The starting design is an antibody Fv set against a DNA-binding transcriptional regulator of the ArsR family, from Alphaproteobacteria.

Target sequence: MDINAALSAFGALSQKTRLEVFRLLINAGPAGMSAGDIGEVLGVRQNTMSANLSVLLQAGLVRNEREGRTVRYFADLEGTKELLTFLMADCCGGHPELCAQVMEAIACRKI

Starting design: VH: QVQLVQSGAEVKKPGASVKVSCKAFGYTFTDHIIHWVRQAPGQGLEWVGWIDPENGDTNYAQKFQGRVTMTRDTSISTAYMELSRLRSDDTAVYYCARMNIVGRALDIWGQGTMVTVSS VL: DIQMTQSPSSVSASVGDRVTIACRASESVKYFLNWYQQRPGKAPQLLIYAAIMLESGVPSRFSGSGSGTDFTLTINSLQPEDFATYYCQQGRSLPSTFGGGTKLEIK

In silico complex, binder last:
Amino acid sequence: MDINAALSAFGALSQKTRLEVFRLLINAGPAGMSAGDIGEVLGVRQNTMSANLSVLLQAGLVRNEREGRTVRYFADLEGTKELLTFLMADCCGGHPELCAQVMEAIACRKI
Amino acid sequence: QVQLVQSGAEVKKPGASVKVSCKAFGYTFTDHIIHWVRQAPGQGLEWVGWIDPENGDTNYAQKFQGRVTMTRDTSISTAYMELSRLRSDDTAVYYCARMNIVGRALDIWGQGTMVTVSS
Amino acid sequence: DIQMTQSPSSVSASVGDRVTIACRASESVKYFLNWYQQRPGKAPQLLIYAAIMLESGVPSRFSGSGSGTDFTLTINSLQPEDFATYYCQQGRSLPSTFGGGTKLEIK
Repeated sequence: MDINAALSAFGALSQKTRLEVFRLLINAGPAGMSAGDIGEVLGVRQNTMSANLSVLLQAGLVRNEREGRTVRYFADLEGTKELLTFLMADCCGGHPELCAQVMEAIACRKI
Repeated sequence: QVQLVQSGAEVKKPGASVKVSCKAFGYTFTDHIIHWVRQAPGQGLEWVGWIDPENGDTNYAQKFQGRVTMTRDTSISTAYMELSRLRSDDTAVYYCARMNIVGRALDIWGQGTMVTVSS
Repeated sequence: DIQMTQSPSSVSASVGDRVTIACRASESVKYFLNWYQQRPGKAPQLLIYAAIMLESGVPSRFSGSGSGTDFTLTINSLQPEDFATYYCQQGRSLPSTFGGGTKLEIK
């Protein structure tokens, strides 16, 4: 990921509704959500939701799949990984011990 | 900091009325619906109703219709719930709670007001 | 009115255990399902909103799943402060309704 792609991704997340959509889709996991359900639960009109989802799609932060007559949206984990890798600047500048607290804090543990 | 602060505990006789206040701090009072929820001792949560502070619109659970009145004073960022013709089974802690639009969740709760109805 | 049925009504568990609590709605509430924690003598606190979203400041060992009628709250690696009563609540239709609660006790 280059700096222009990273700026695009941050620009896409720098709006309250788009950030809420992204976090909602992260938590929906492999089930995803339709644009209709996303808009309803967030209290956002469908034309506005479609525009927000388009911005997130173009930034590589969400993906979609056809499910019959509907389109389901998912967080794009590859795009998310690329953005986080960009921020960590090549293993935290060659000092992974300095970033260890950050990585521990965000680790998702399931037993 | 965002918080809701309720008036103090009340002891009432059957047939009386009680008015509980709920003062909002740290946010724009008229931007959020206020719900009222009660909890009898050792029991679960029971929805009483809500008020929209912007326009004064209310919605009451059928069980309380005709006995409950919810009002607000926007000048002091305060919501009120008045319950009349009190019975012993109205003994409960009464909570006010702020609604957030997302999921219509109750994200901030007052500390609760104990109302005891005894003869 | 939409009835919310929680199960179990109580559960005993040890620190470090994983616990799941179920909530079933009598008709679809879509994603309008919220979870609250209530410690003894305290007001309820929001844990999970919109079925799956973790409230700010809530530890990541809490998670919510489900949509429609069947919902689950999961607590991974129980801590001493997690022993409390948990309630689900639907926000789709008036009157808003709560589940009967699940009391989580230390074993």

Residues are numbered sequentially along each chain, not by an antibody scheme. All structures and binding outcomes here are computed predictions, with no experiment behind them.

The light chain supplies most of the interface. In CDR-L1, light-chain K30 forms a salt bridge with target E40, Y31 rests against target M33 and V41, and F32 against target E40 and V41. In CDR-L2, light-chain I52 meets target L24, N27 and A28, while M53 meets target R23, L24 and N27. From CDR-H3, heavy-chain V102 touches target L42, and G103 makes a backbone-to-backbone hydrogen bond with target V41.

## Light-chain M53Y

In the prediction, the light-chain M53Y variant seems to bind about as strongly as the running best, the starting design. Tyrosine keeps target R23, trades L24 and N27 for E20 and L42, and hydrogen-bonds to the E20 backbone. The pose shifts: light-chain Y31 gains target L24 and a hydrogen bond to N27, light-chain I52 loses target A28, and light-chain R18 nears the like-charged target R109. Gains and losses may cancel, and methionine stays.

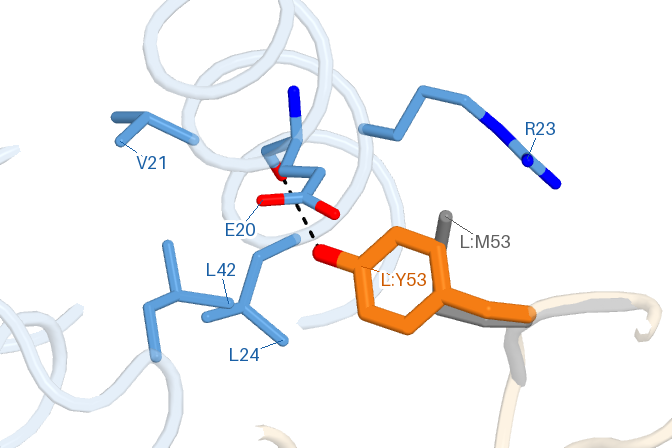
Light-chain M53Y, with the old binder laid onto the new pose, showing the old side chain in gray, the new in orange and target E20, V21, R23, L24 and L42 in blue. In every panel, a dashed line is a polar contact in that particular model; a bond that most other predictions lack is treated as absent in the text.

## Light-chain I52Y

As a variant of the running best, light-chain I52Y is a weaker predicted binder. Isoleucine lies against target L24, N27 and A28, but the tyrosine variant cannot be placed reliably. Its hydroxyl may be costly to bury on this partly nonpolar patch.

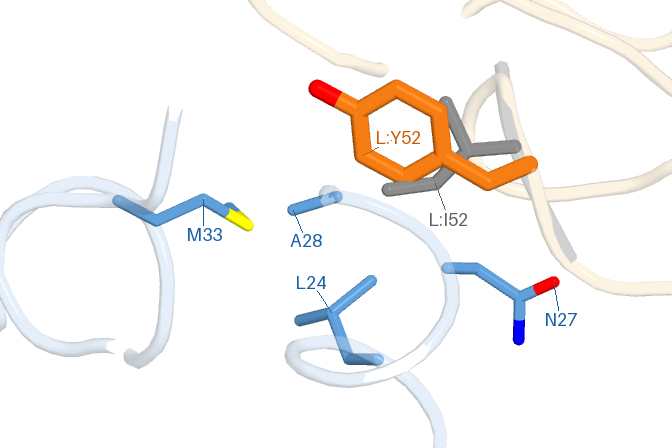
Light-chain I52Y laid onto the earlier pose, with target L24, N27, A28 and M33.

## Light-chain I52N

With light-chain I52N, the binder is predicted to underperform the running best. No dependable pose emerges, so the new contacts are unknown. A short polar amide is presumably a poor substitute for hydrocarbon beside target L24 and A28.

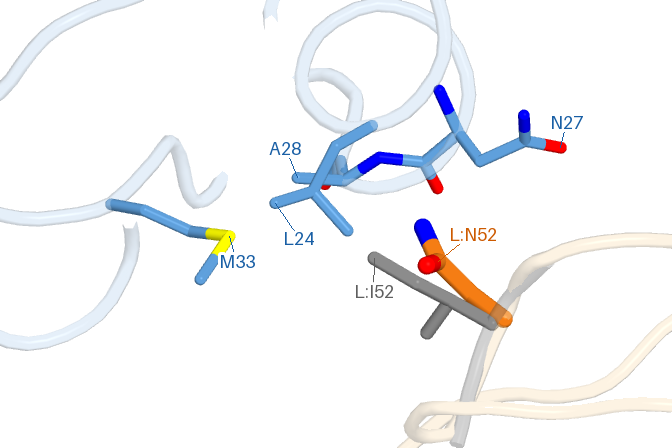
Light-chain I52N laid onto the earlier pose, with target L24, N27, A28 and M33.

## Light-chain M53T

The light-chain M53T variant seems, as modelled, to bind less strongly than the running best. Its placement is uncertain. Short, branched threonine may lack the reach that lets methionine span target R23, L24 and N27, a reach that the tolerated tyrosine also has.

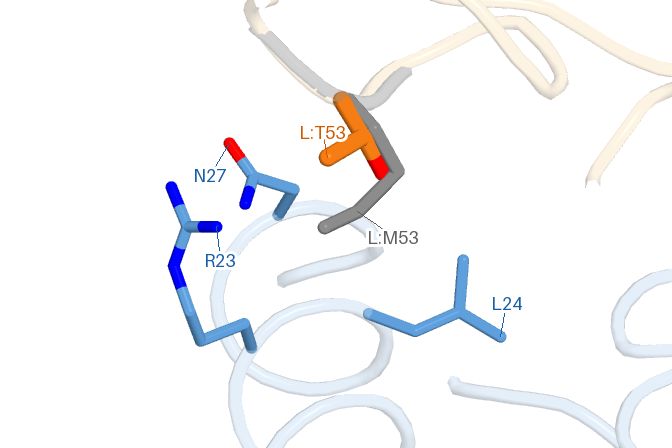
Light-chain M53T laid onto the earlier pose, with target R23, L24 and N27.

## Light-chain L94D

Light-chain L94D is computed to be as effective a binder as the running best. Neither leucine nor aspartate makes lasting contact with the target from this CDR-L3 position, which may be why the added charge matters little. The mutation is not kept.

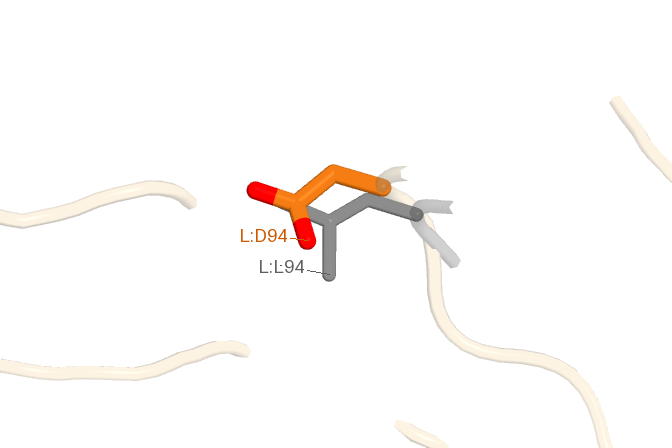
Light-chain L94D, with no target residue close enough to draw.

## Light-chain G91A

With light-chain G91A, the binder is predicted to outperform the running best, and the mutation is carried forward. Neither residue steadily touches the target, so contacts do not explain the gain. Alanine allows fewer backbone conformations than glycine and might steady CDR-L3.

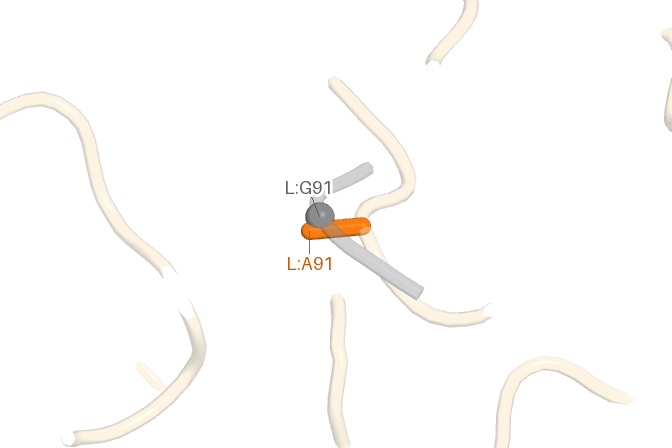
Light-chain G91A, with no target residue close enough to draw.

## Light-chain A50V and I52L

The variant with light-chain A50V and I52L appears, by computation, to bind about as strongly as the running best. Valine turns a glancing contact with target V41 into a fuller one, but light-chain Y31 loses that residue. Leucine keeps target N27 and A28 and gives up L24. The changes may offset each other, and neither mutation is kept.

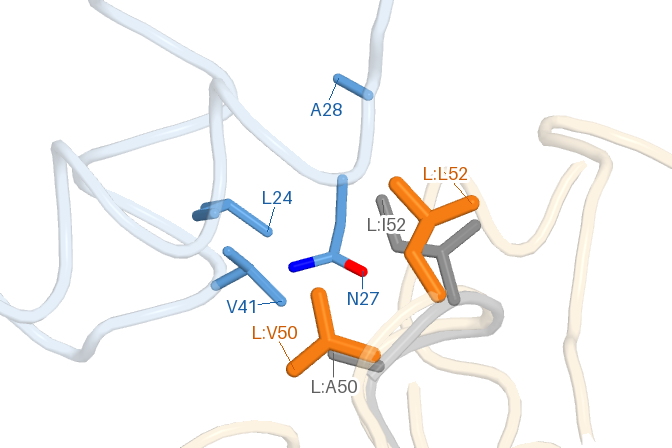
Light-chain A50V and I52L, with target L24, N27, A28 and V41.

## Heavy-chain G103D

As a variant of the running best, heavy-chain G103D is a much weaker predicted binder. Glycine hydrogen-bonds to the backbone of target V41, whereas the aspartate variant has no trustworthy pose. So close an approach between backbones probably leaves little room for a charged side chain.

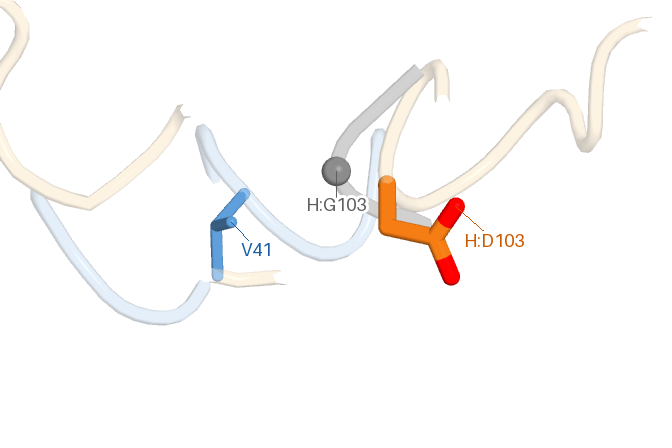
Heavy-chain G103D laid onto the earlier pose, with target V41.

## Light-chain I52F

With light-chain I52F, the binder is expected to outperform the running best, and replaces it. Phenylalanine meets target L24, N27 and A28, as isoleucine does, and light-chain Y31 gains contact with target D37. The ring may cover the patch more fully. Its success suggests that tyrosine's difficulty lies in the hydroxyl rather than the bulk, although that variant lacks light-chain G91A.

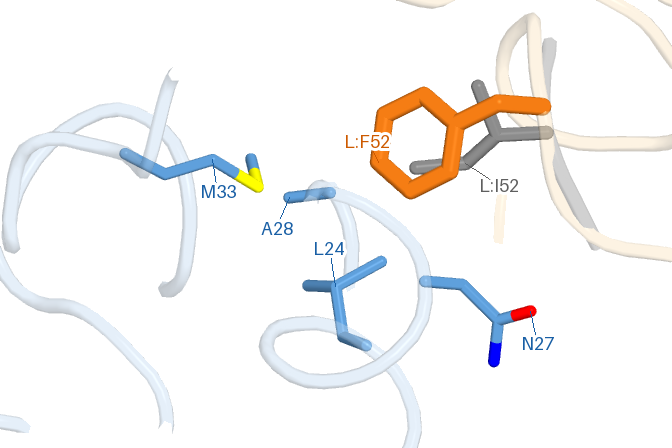
Light-chain I52F, with target L24, N27, A28 and M33.

## Heavy-chain V102F

The heavy-chain V102F variant seems, in the prediction, to bind less strongly than the running best. Phenylalanine keeps target L42 and adds K16 and E20, while light-chain Y49 gains a hydrogen bond to target E20. The extra contacts do not help, perhaps because the ring's new neighbours are both charged.

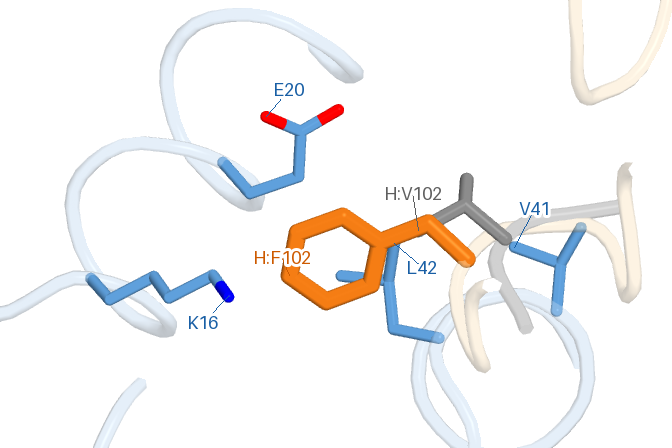
Heavy-chain V102F, with target K16, E20, V41 and L42.

## Heavy-chain N100R and V102F

Together, heavy-chain N100R and V102F give a stronger predicted binder than the running best, and both are carried forward. Where valine meets only target L42, the ring now lies among E20, L24, V41 and L42, a more hydrophobic setting than with V102F alone. Heavy-chain position 100 has no stable target contact before or after, so arginine may act indirectly, by changing how the loop presents the ring. N100R is not tested alone.

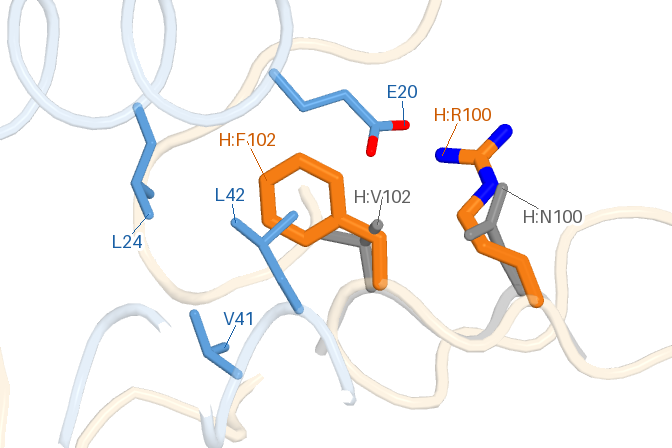
Heavy-chain N100R and V102F, with target E20, L24, V41 and L42.

## Light-chain F52N

With light-chain F52N, the binder is predicted to fall far below the running best. Asparagine stays against target N27 and gains a backbone hydrogen bond with it, but loses L24 and A28. Light-chain Y31 also loses target D37. The new bond apparently cannot replace the nonpolar contact.

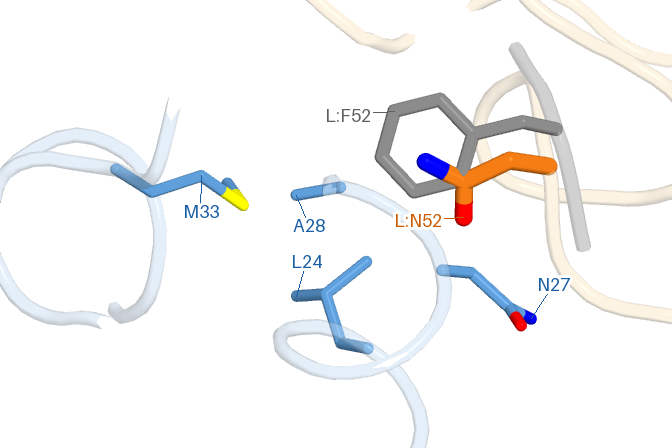
Light-chain F52N, with target L24, N27, A28 and M33.

## Heavy-chain I101N

As modelled, the heavy-chain I101N variant seems to bind about as strongly as the running best. Isoleucine only grazes target V41, L42 and G43, and asparagine grazes the first two, so there is probably little to lose. Isoleucine stays.

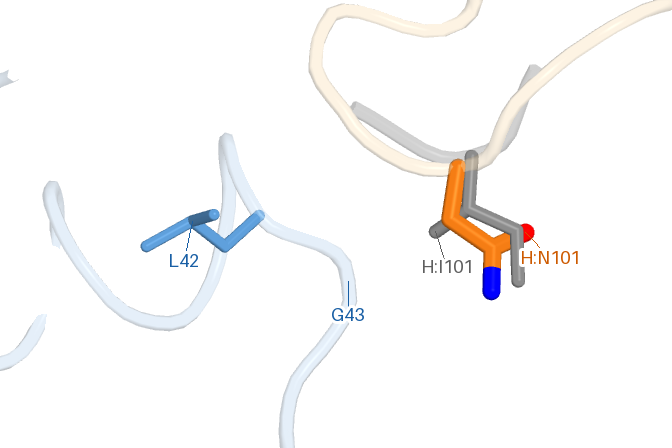
Heavy-chain I101N, with target L42 and G43.

## Heavy-chain I101V and light-chain F52V

The variant combining heavy-chain I101V and light-chain F52V is computed to be as effective a binder as the running best. Heavy-chain V101 skims the same residues as isoleucine, while light-chain V52 keeps target N27 but loses L24 and A28. Contacts do not explain why this fares so differently from F52N; staying nonpolar may help, though the mutations are not separated. Neither is kept.

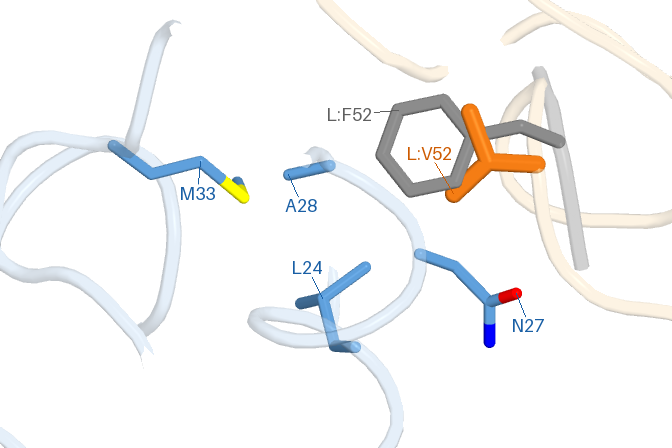
Light-chain F52V, with target L24, N27, A28 and M33.

## Heavy-chain I101T

With heavy-chain I101T, the binder is expected to perform like the running best. Threonine settles against target G43, which isoleucine only brushes, but this contact seems to add little. The running best is unchanged.

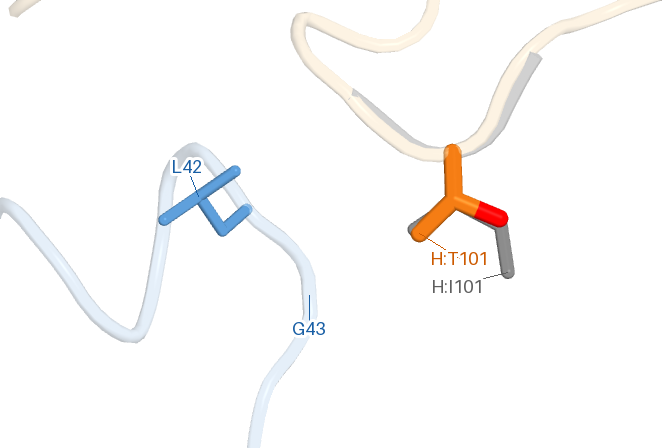
Heavy-chain I101T, with target L42 and G43.

## Light-chain F32H

The light-chain F32H variant seems, in the prediction, to bind far less strongly than the running best. Histidine keeps target E40 and hydrogen-bonds to it, but loses V41. Heavy-chain F102 exchanges target L24 and V41 for K16 and T17, and light-chain K30 loses a salt bridge that the running best makes with target D37. A new salt bridge from heavy-chain R100 to target E20 apparently cannot make up for these losses.

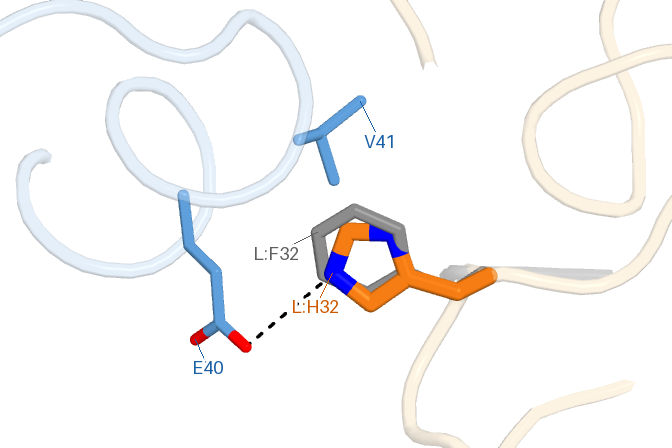
Light-chain F32H, with target E40 and V41.

## What the predictions favor

The best design carries light-chain G91A and I52F with heavy-chain N100R and V102F. It is predicted to bind far better than the start, and its interface is modelled with confidence.

Final design: VH: QVQLVQSGAEVKKPGASVKVSCKAFGYTFTDHIIHWVRQAPGQGLEWVGWIDPENGDTNYAQKFQGRVTMTRDTSISTAYMELSRLRSDDTAVYYCARMRIFGRALDIWGQGTMVTVSS VL: DIQMTQSPSSVSASVGDRVTIACRASESVKYFLNWYQQRPGKAPQLLIYAAFMLESGVPSRFSGSGSGTDFTLTINSLQPEDFATYYCQQARSLPSTFGGGTKLEIK

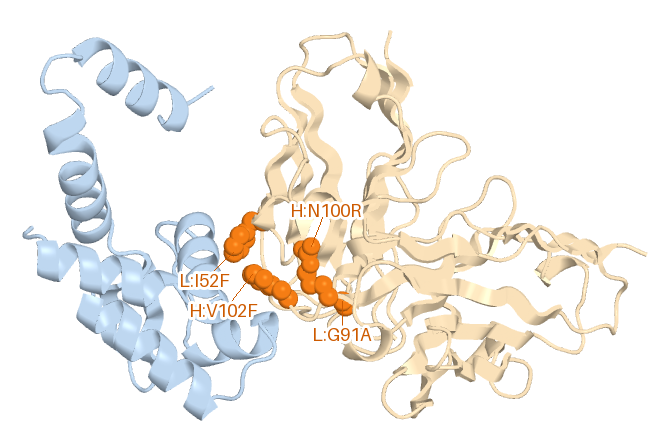
The final complex, with the target pale blue, the binder pale orange and the side chains that differ from the start as orange spheres.

The predictions favor nonpolar cover over target L24, A28, V41 and L42. Light-chain position 52 suits a hydrophobic residue, with phenylalanine preferred to isoleucine, and position 53 a long side chain such as methionine or tyrosine. Light-chain F32 and Y31 cover target V41, while light-chain K30 pairs with target D37 and E40, although K30 and Y31 are never varied.

On the heavy chain, the predictions favor glycine at 103 for the backbone hydrogen bond, and phenylalanine at 102 when arginine at 100 accompanies it. Away from direct contact, light-chain A91 helps, while heavy-chain 101 and light-chain 94 tolerate the mutations tried. The changes to avoid are polar groups at light-chain 32 or 52, threonine at light-chain 53 and aspartate at heavy-chain 103. On this surface, the predictions do not reward giving up nonpolar contact for a hydrogen bond.